# Minibinder variants against succinate dehydrogenase assembly factor 3

The target was mitochondrial succinate dehydrogenase assembly factor 3 from Neurospora crassa.

Target sequence: AAALTHSKNHNYGMTPGPLALLPPIYLYRRLLRAHRKYLPREMRLLGDEYVKAEFRAHRSVDNPAHLIGFLTEWQLYAQKIEGNSWVGEKLDKGKVEKMSDEQIGQLYELMQAIQKRGTEGDLEDGDGGESGQKSQ

Starting binder: MEKSREEMIKEIDEFLETLPEPEQQAILFLSLFKAAFKQRGPASNFPSPFLNFLSALNIAMEKGNEELVEIFKETFEEVMKAREAQQ

Computed backbone of the complex, before any changes:
Amino acid sequence: AAALTHSKNHNYGMTPGPLALLPPIYLYRRLLRAHRKYLPREMRLLGDEYVKAEFRAHRSVDNPAHLIGFLTEWQLYAQKIEGNSWVGEKLDKGKVEKMSDEQIGQLYELMQAIQKRGTEGDLEDGDGGESGQKSQ
Amino acid sequence: MEKSREEMIKEIDEFLETLPEPEQQAILFLSLFKAAFKQRGPASNFPSPFLNFLSALNIAMEKGNEELVEIFKETFEEVMKAREAQQ
Repeated sequence: AAALTHSKNHNYGMTPGPLALLPPIYLYRRLLRAHRKYLPREMRLLGDEYVKAEFRAHRSVDNPAHLIGFLTEWQLYAQKIEGNSWVGEKLDKGKVEKMSDEQIGQLYELMQAIQKRGTEGDLEDGDGGESGQKSQ
Repeated sequence: MEKSREEMIKEIDEFLETLPEPEQQAILFLSLFKAAFKQRGPASNFPSPFLNFLSALNIAMEKGNEELVEIFKETFEEVMKAREAQQ
């Protein structure tokens, strides 16, 4: 059986089934290792930063169900990275109409940001090309 | 907001139709990542939305769309900063 190496000698890693939970420290190390092995450098750097922040934020979580859900989801993520099963998924464009108001708002803001950058000549008029980013 | 949901959707659809399909996918994935983060906060976990972010970034990099790559990096920085502020 190729690559069943996620089964460690630790108690959590010995439970049966494809989604046996790893202890947090083992999962954390697995995630960093998976990023190093399977992601291009730029993506690895962002991924490592995100994982570190997520695990730091969950250090003080005292709800067992929340913690189990957190570890379960990150373990599934690790499996997807290790198996290259995250590449090639597609979203249906017709789903824009089905998005929540928050999703529509974020997409609309992103659209505006892209359109501003597409007019970079305009950005050179008075602010050295960064006035759109300074929308403070 | 001055614009209705329906007006925003119409503008979004018109905008997306001007782009090649891979870049449409990247934009959709990034918007879903941003929305998921805002709805759940920095402590709420999310590998699945982050996977969307990675997939979108990969598309932008493969297409050589440097402007999109920079927007992705800026978005990531904004998310991480907001996360620290909520800690």

All structures and binding effects here were inferred by computation, and none was observed experimentally.

## Helix 3 and its flanking contacts

With p.Gln39Tyr + p.Ala43Ser + p.Phe76Lys present, the binder's predicted hold on the target loosened greatly, so the starting design stayed. Binder Gln39 had rested against target Glu102, and Tyr39 added hydrogen bonds to target Ser100, Glu102 and the Gln103 backbone. Binder position 43 only grazed the target either way. In helix 4, Phe76 had covered target Leu46, Glu49 and Tyr50, whereas Lys76 offered just a salt bridge to Glu49. Losing that nonpolar cover may have outweighed the new polar bonds, though the three mutations were not separated.

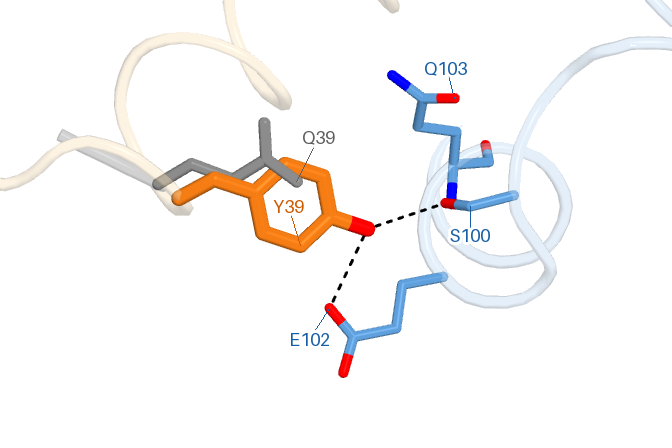
The p.Gln39Tyr site, with the old side chain in gray, the new one in orange and target Ser100, Glu102 and Gln103 in blue. These views use one predicted model apiece and draw its polar contacts as dashes; only those that persist from model to model count as bonds in the text.

Carrying p.Pro42Tyr + p.Phe53Val + p.Leu54Asn, the binder formed a weaker modelled interaction than the starting design and was set aside. Tyr42 gave the binder's loop a new contact with target Ala57. In helix 3, however, Val53 fell short of target Leu46, and Asn54 traded leucine's contacts with target Met43 and Tyr77 for one with Trp86. Putting a shorter side chain and a polar amide against this hydrophobic surface was the likely cost.

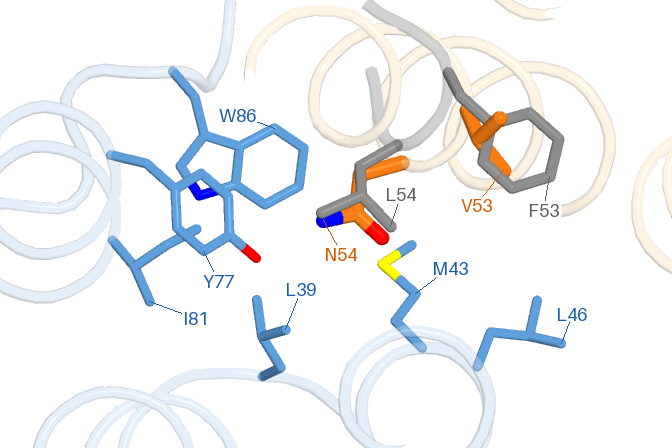
The p.Leu54Asn and p.Phe53Val sites with target Leu39, Met43, Leu46, Tyr77, Ile81 and Trp86.

What p.Met61Ser did to predicted binding was weaken it, so methionine stayed. Binder Met61 had leaned on target Glu42, while serine made no lasting contact. Since this was a lone mutation, it suggested that this part of helix 3 needed a side chain long enough to reach the target.

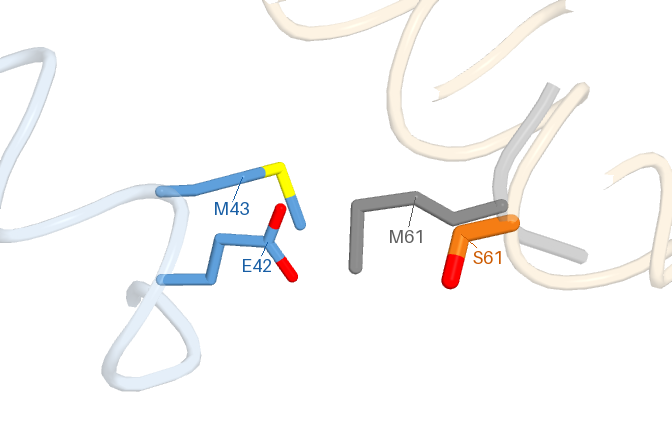
The p.Met61Ser site beside target Glu42 and Met43.

After p.Phe50Leu + p.Phe76Ile, computed binding improved, and this variant became the best design so far. Binder Phe50 had lain against target Gly47, Tyr50 and Tyr77, and Leu50 settled among the rings of target Tyr50, Trp74 and Tyr77. Binder Ile76 retained target Tyr50 but gave up Leu46 and Glu49. Smaller aliphatic side chains may have fitted more easily while keeping both sites nonpolar, but neither mutation could be credited alone.

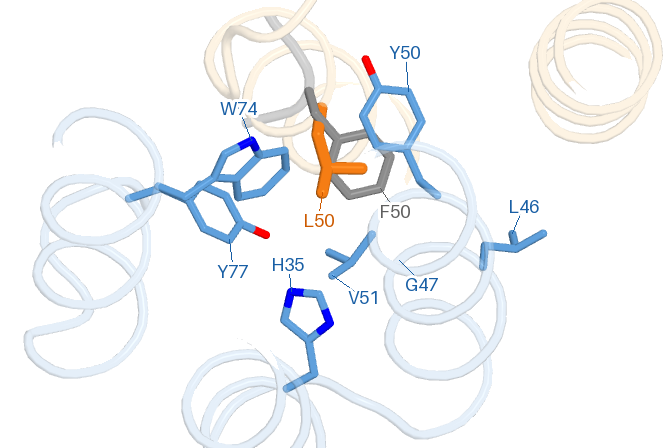
The p.Phe50Leu site among target His35, Leu46, Gly47, Tyr50, Val51, Trp74 and Tyr77.

## Helix 2 and the loop that follows it

The p.Gln25Glu variant brought no real predicted gain or loss and was not kept. Like glutamine, binder Glu25 touched target Lys90 and Leu91 and hydrogen-bonded to the Leu91 backbone. It added a salt bridge to target Lys95, while the one between binder Lys73 and target Glu42 disappeared. Surface ion pairs compete with water and often yield little, which could explain the tie.

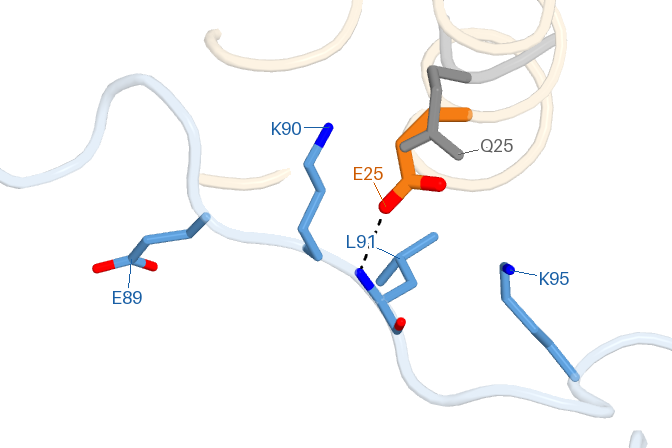
The p.Gln25Glu site with target Glu89, Lys90, Leu91 and Lys95.

With p.Phe46Ser present, the binder's modelled hold tightened slightly, and the mutation was carried forward. Phe46, in the binder's loop, had rested on target Glu73, whereas serine only brushed target Tyr50 and Trp74. Elsewhere, binder Ile76 picked up target Leu46, and binder Asp13 no longer sat near the like charge of target Glu97. Serine made so little contact that any benefit was probably indirect.

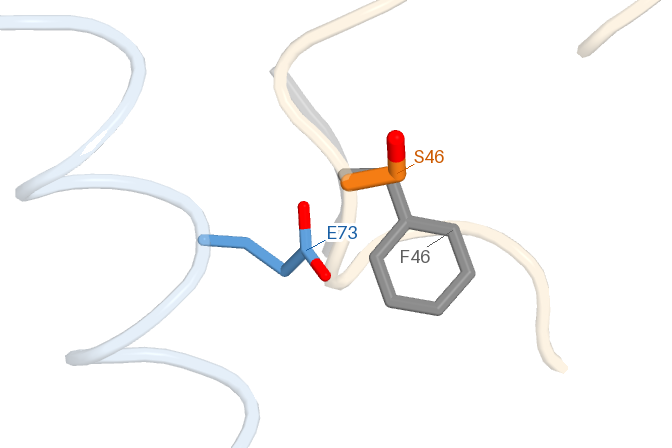
The p.Phe46Ser site next to target Glu73.

Carrying p.Phe29Tyr + p.Ser31Ala + p.Arg83Ile, the binder was predicted to interact far more weakly than the best design so far, and the set was dropped. Binder Tyr29 kept target Leu91 and added hydrogen bonds to the backbone of target Gly88 and Glu89. Binder Ala31 kept target Leu107 and added Gln106. In helix 4, replacing Arg83 removed a salt bridge to target Glu54 and left isoleucine against target Glu49. Binder Lys34 also lost its hydrogen bond to target Gln106. Those polar losses may have contributed, but the contacts did not clearly explain so large a fall.

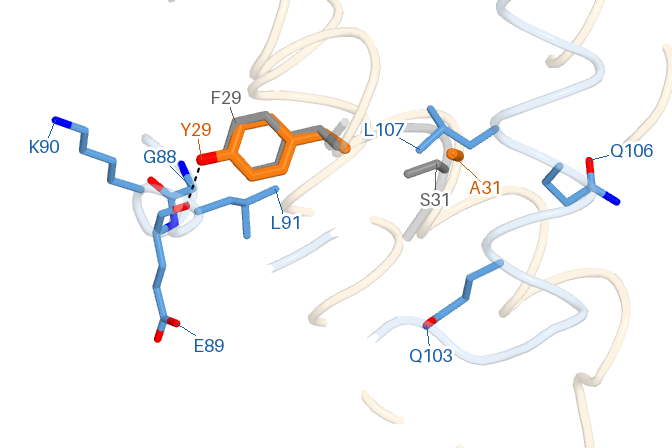
The p.Phe29Tyr and p.Ser31Ala sites with target Gly88, Glu89, Lys90, Leu91, Gln103, Gln106 and Leu107.

## Helix 4 and the contacts along target residues 102 to 117

The p.Met8Lys + p.Pro47Ala + p.Glu67Leu form gripped the target slightly more tightly in the model and became the best design so far. All three binder positions kept their partners: Lys8 lay on target Ile104 and Tyr108, Ala47 on target Glu73, Trp74 and Tyr77, and Leu67 on target Arg117. Leucine may have suited the hydrocarbon stem of that arginine, but the unchanged contacts left the source of the gain open.

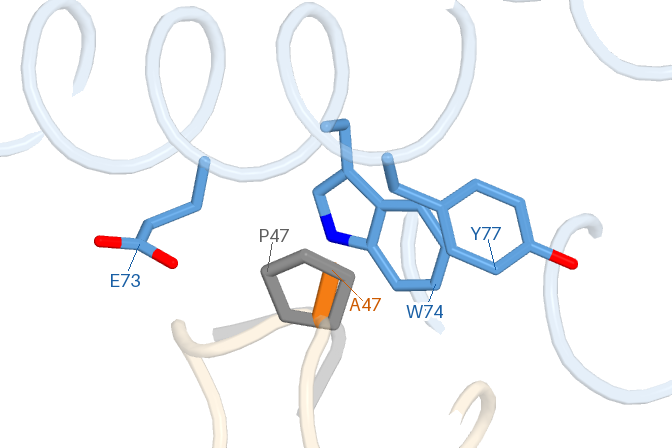
The p.Pro47Ala site against target Glu73, Trp74 and Tyr77.

What p.Met80Tyr did to predicted binding was leave it about as it was, so Met80 stayed. Both residues at this helix 4 position lay against target Glu49 and Tyr50, and tyrosine added hydrogen bonds to the backbone of target Leu46 and Tyr50. Binder Phe33 meanwhile lost target Tyr50, so the larger ring may simply have exchanged one interaction for another.

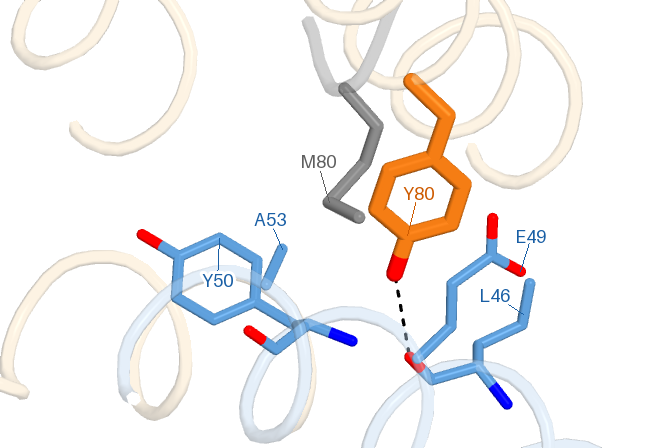
The p.Met80Tyr site with target Leu46, Glu49, Tyr50 and Ala53.

After p.Ser31Ala + p.Ser55Lys, computed binding remained comparable, and neither mutation was kept. Binder Ala31 sat on target Leu107 just as serine had. Binder Ser55 had scarcely reached target Trp86, while Lys55 lay along it and formed a salt bridge with target Glu89, to no net benefit. The tie also made Ala31 an unlikely sole cause of the earlier large fall.

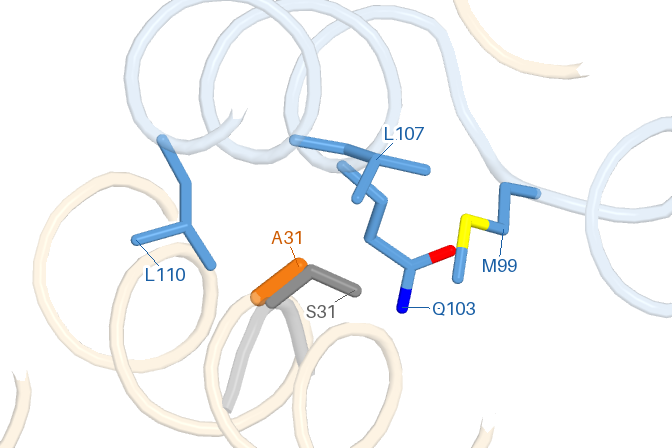
The p.Ser31Ala site among target Met99, Gln103, Leu107 and Leu110.

The p.Leu30Trp + p.Lys38Phe variant was one to drop, with weaker predicted binding. Binder Trp30 kept target Leu110 and added Gln106, and binder Phe38 met the same target Glu102 and Gln106 as lysine had. Nearby, binder Ile27 lost target Ile114, and binder Leu28 and Ser31 both lost target Leu107. The bulky rings may have kept helix 2 from seating closely.

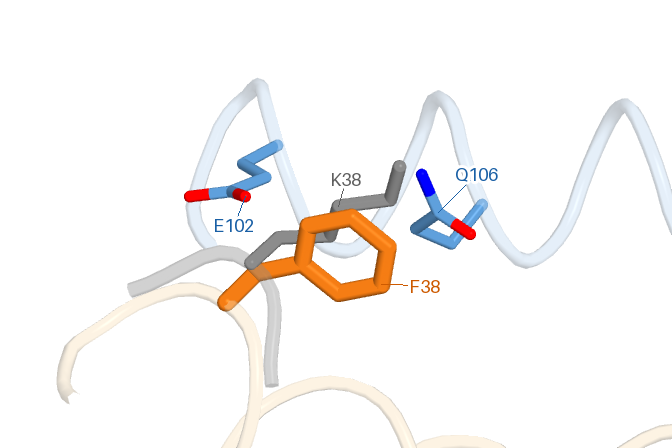
The p.Lys38Phe site beside target Glu102 and Gln106.

With p.Leu67Asn present, the binder's expected hold loosened, so leucine stayed. Either residue touched target Arg117, although the variant lost some distant contacts, including the salt bridge from binder Lys73 to target Glu42. The single mutation showed a preference for leucine over asparagine here, plausibly because a short amide covered arginine's nonpolar stem less well.

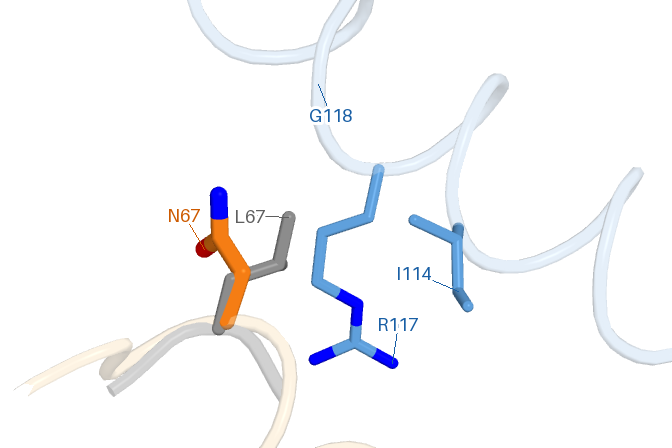
The p.Leu67Asn site with target Ile114, Arg117 and Gly118.

## The aromatic patch around target Tyr50 and outlying sites

Carrying p.Phe37Glu, the binder formed a slightly stronger predicted interaction and became the best design so far. Binder Phe37 had simply leaned on target Tyr50, and glutamate kept that contact while adding a hydrogen bond. A carboxylate is a good acceptor for a tyrosine hydroxyl, which may explain the gain. A salt bridge also appeared between binder Arg40 and target Glu54.

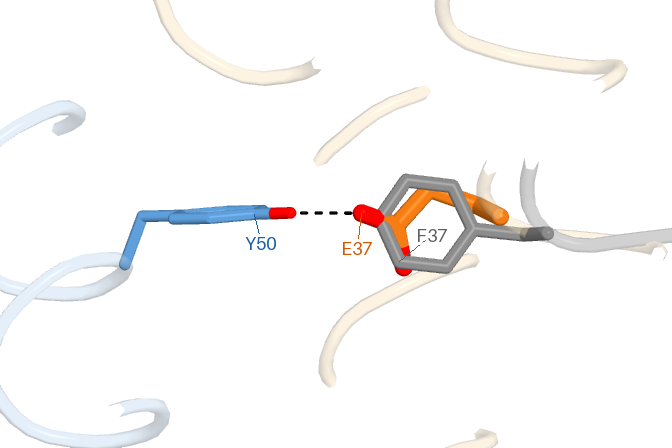
The p.Phe37Glu site facing target Tyr50.

The p.Ala47Gly + p.Leu50Met + p.Arg83Ile form gripped slightly less tightly in the model and was not kept. Binder Gly47 lost alanine's contacts with target Trp74 and Tyr77. Binder Met50 stayed among target Tyr50, Trp74 and Tyr77 but lost target Gly47. Binder Ile83 touched target Tyr50 and Glu54 without arginine's salt bridge. Both variants containing Ile83 had now fared worse, hinting that the bridge was useful, though neither isolated it.

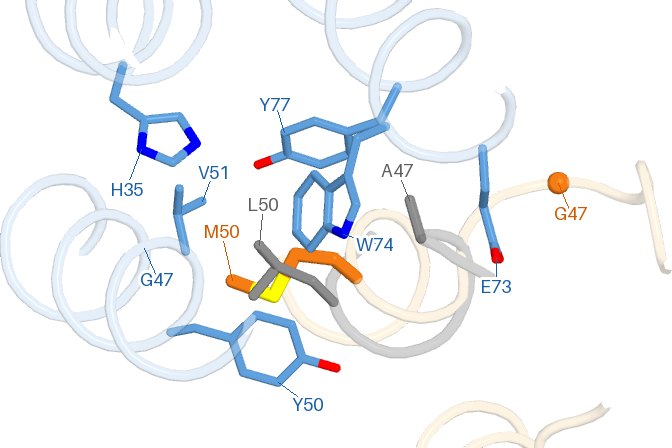
The p.Leu50Met and p.Ala47Gly sites with target His35, Gly47, Tyr50, Val51, Glu73, Trp74 and Tyr77.

What p.Gln25Glu + p.Ala47Gly + p.Ile71Val did to computed binding was leave it essentially unchanged, and the best design so far stood. Binder Glu25 preserved the hydrogen bond to the target Leu91 backbone and this time paired with target Lys90. Binder Gly47 only skimmed target Trp74 and Tyr77, while binder Val71 kept isoleucine's contacts with target Ile114 and Arg117. Unless the effects cancelled, both smaller residues were tolerated.

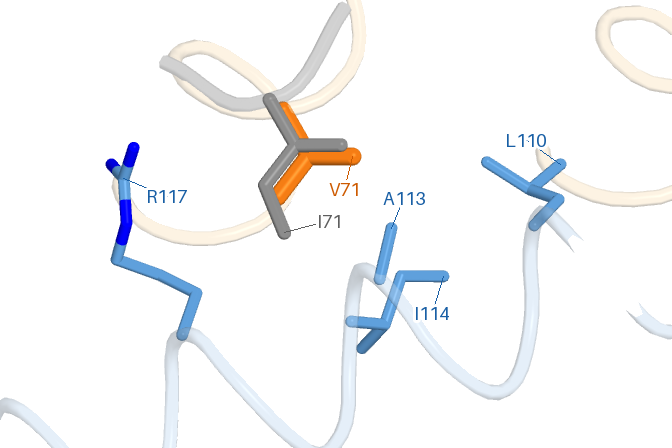
The p.Ile71Val site among target Leu110, Ala113, Ile114 and Arg117.

After p.Lys8Leu + p.Leu50Phe + p.Ser55Lys, predicted binding remained comparable, and the set was not adopted. Binder Leu8 kept target Ile104 and Tyr108, binder Phe50 met the same target residues as leucine, and binder Lys55 again reached target Trp86 and Glu89. Phenylalanine's return without a net penalty hinted that Ile76 had mattered more in the earlier pair, though the accompanying mutations could have masked a cost.

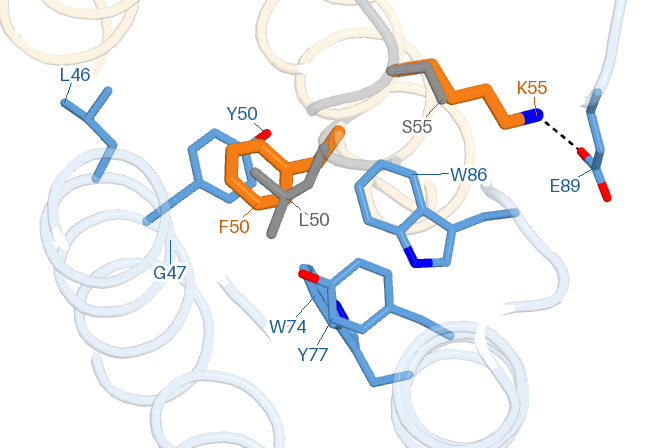
The p.Leu50Phe and p.Ser55Lys sites with target Leu46, Gly47, Tyr50, Trp74, Tyr77, Trp86 and Glu89.

## The whole interface

The best design overall carried p.Met8Lys + p.Phe37Glu + p.Phe46Ser + p.Pro47Ala + p.Phe50Leu + p.Glu67Leu + p.Phe76Ile. It was predicted to bind far better than the start, with a confidently modelled interface.

Final binder: MEKSREEKIKEIDEFLETLPEPEQQAILFLSLFKAAEKQRGPASNSASPLLNFLSALNIAMEKGNELLVEIFKETIEEVMKAREAQQ

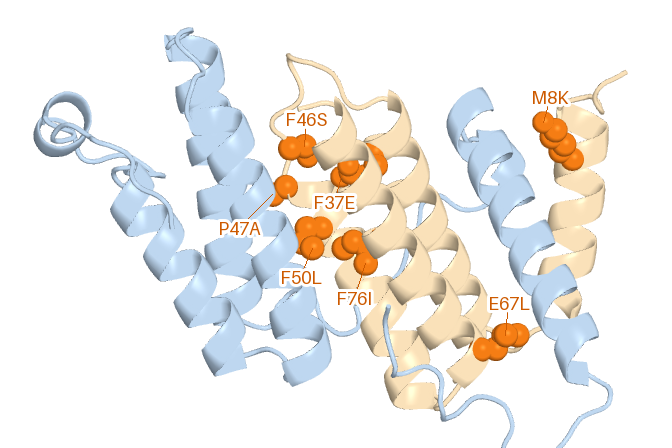
The whole final complex, with the target in pale blue, the binder in pale orange and the side chains that differ from the start as orange spheres.

The predictions favored broad nonpolar coverage of two target surfaces. On the first, binder Leu50, Leu51, Phe53, Leu54, Met61 and Ile76 covered target Met43, Leu46, Tyr50, Trp74, Tyr77 and Trp86. Binder position 61 preferred long methionine to serine, while position 50 appeared to accept leucine or phenylalanine. On the second, binder Ile9, Ile12, Phe15, Ile27, Leu28 and Leu30, mostly never varied, lined the target helix from Ile104 to Ile114. Next to them, position 67 preferred leucine to asparagine against target Arg117.

Among polar binder residues, the predictions slightly favored a hydrogen-bond acceptor, glutamate, at 37 facing target Tyr50, and a small serine at loop position 46. More tentatively, they favored keeping Arg83 opposite target Glu54. Extra salt bridges from binder positions 25 and 55, or hydrogen bonds from 80, brought no evident gain.

The changes to avoid, judging from combined mutations, were lysine at binder position 76, small or polar residues at 53 and 54, and bulky aromatics at 30 and 38.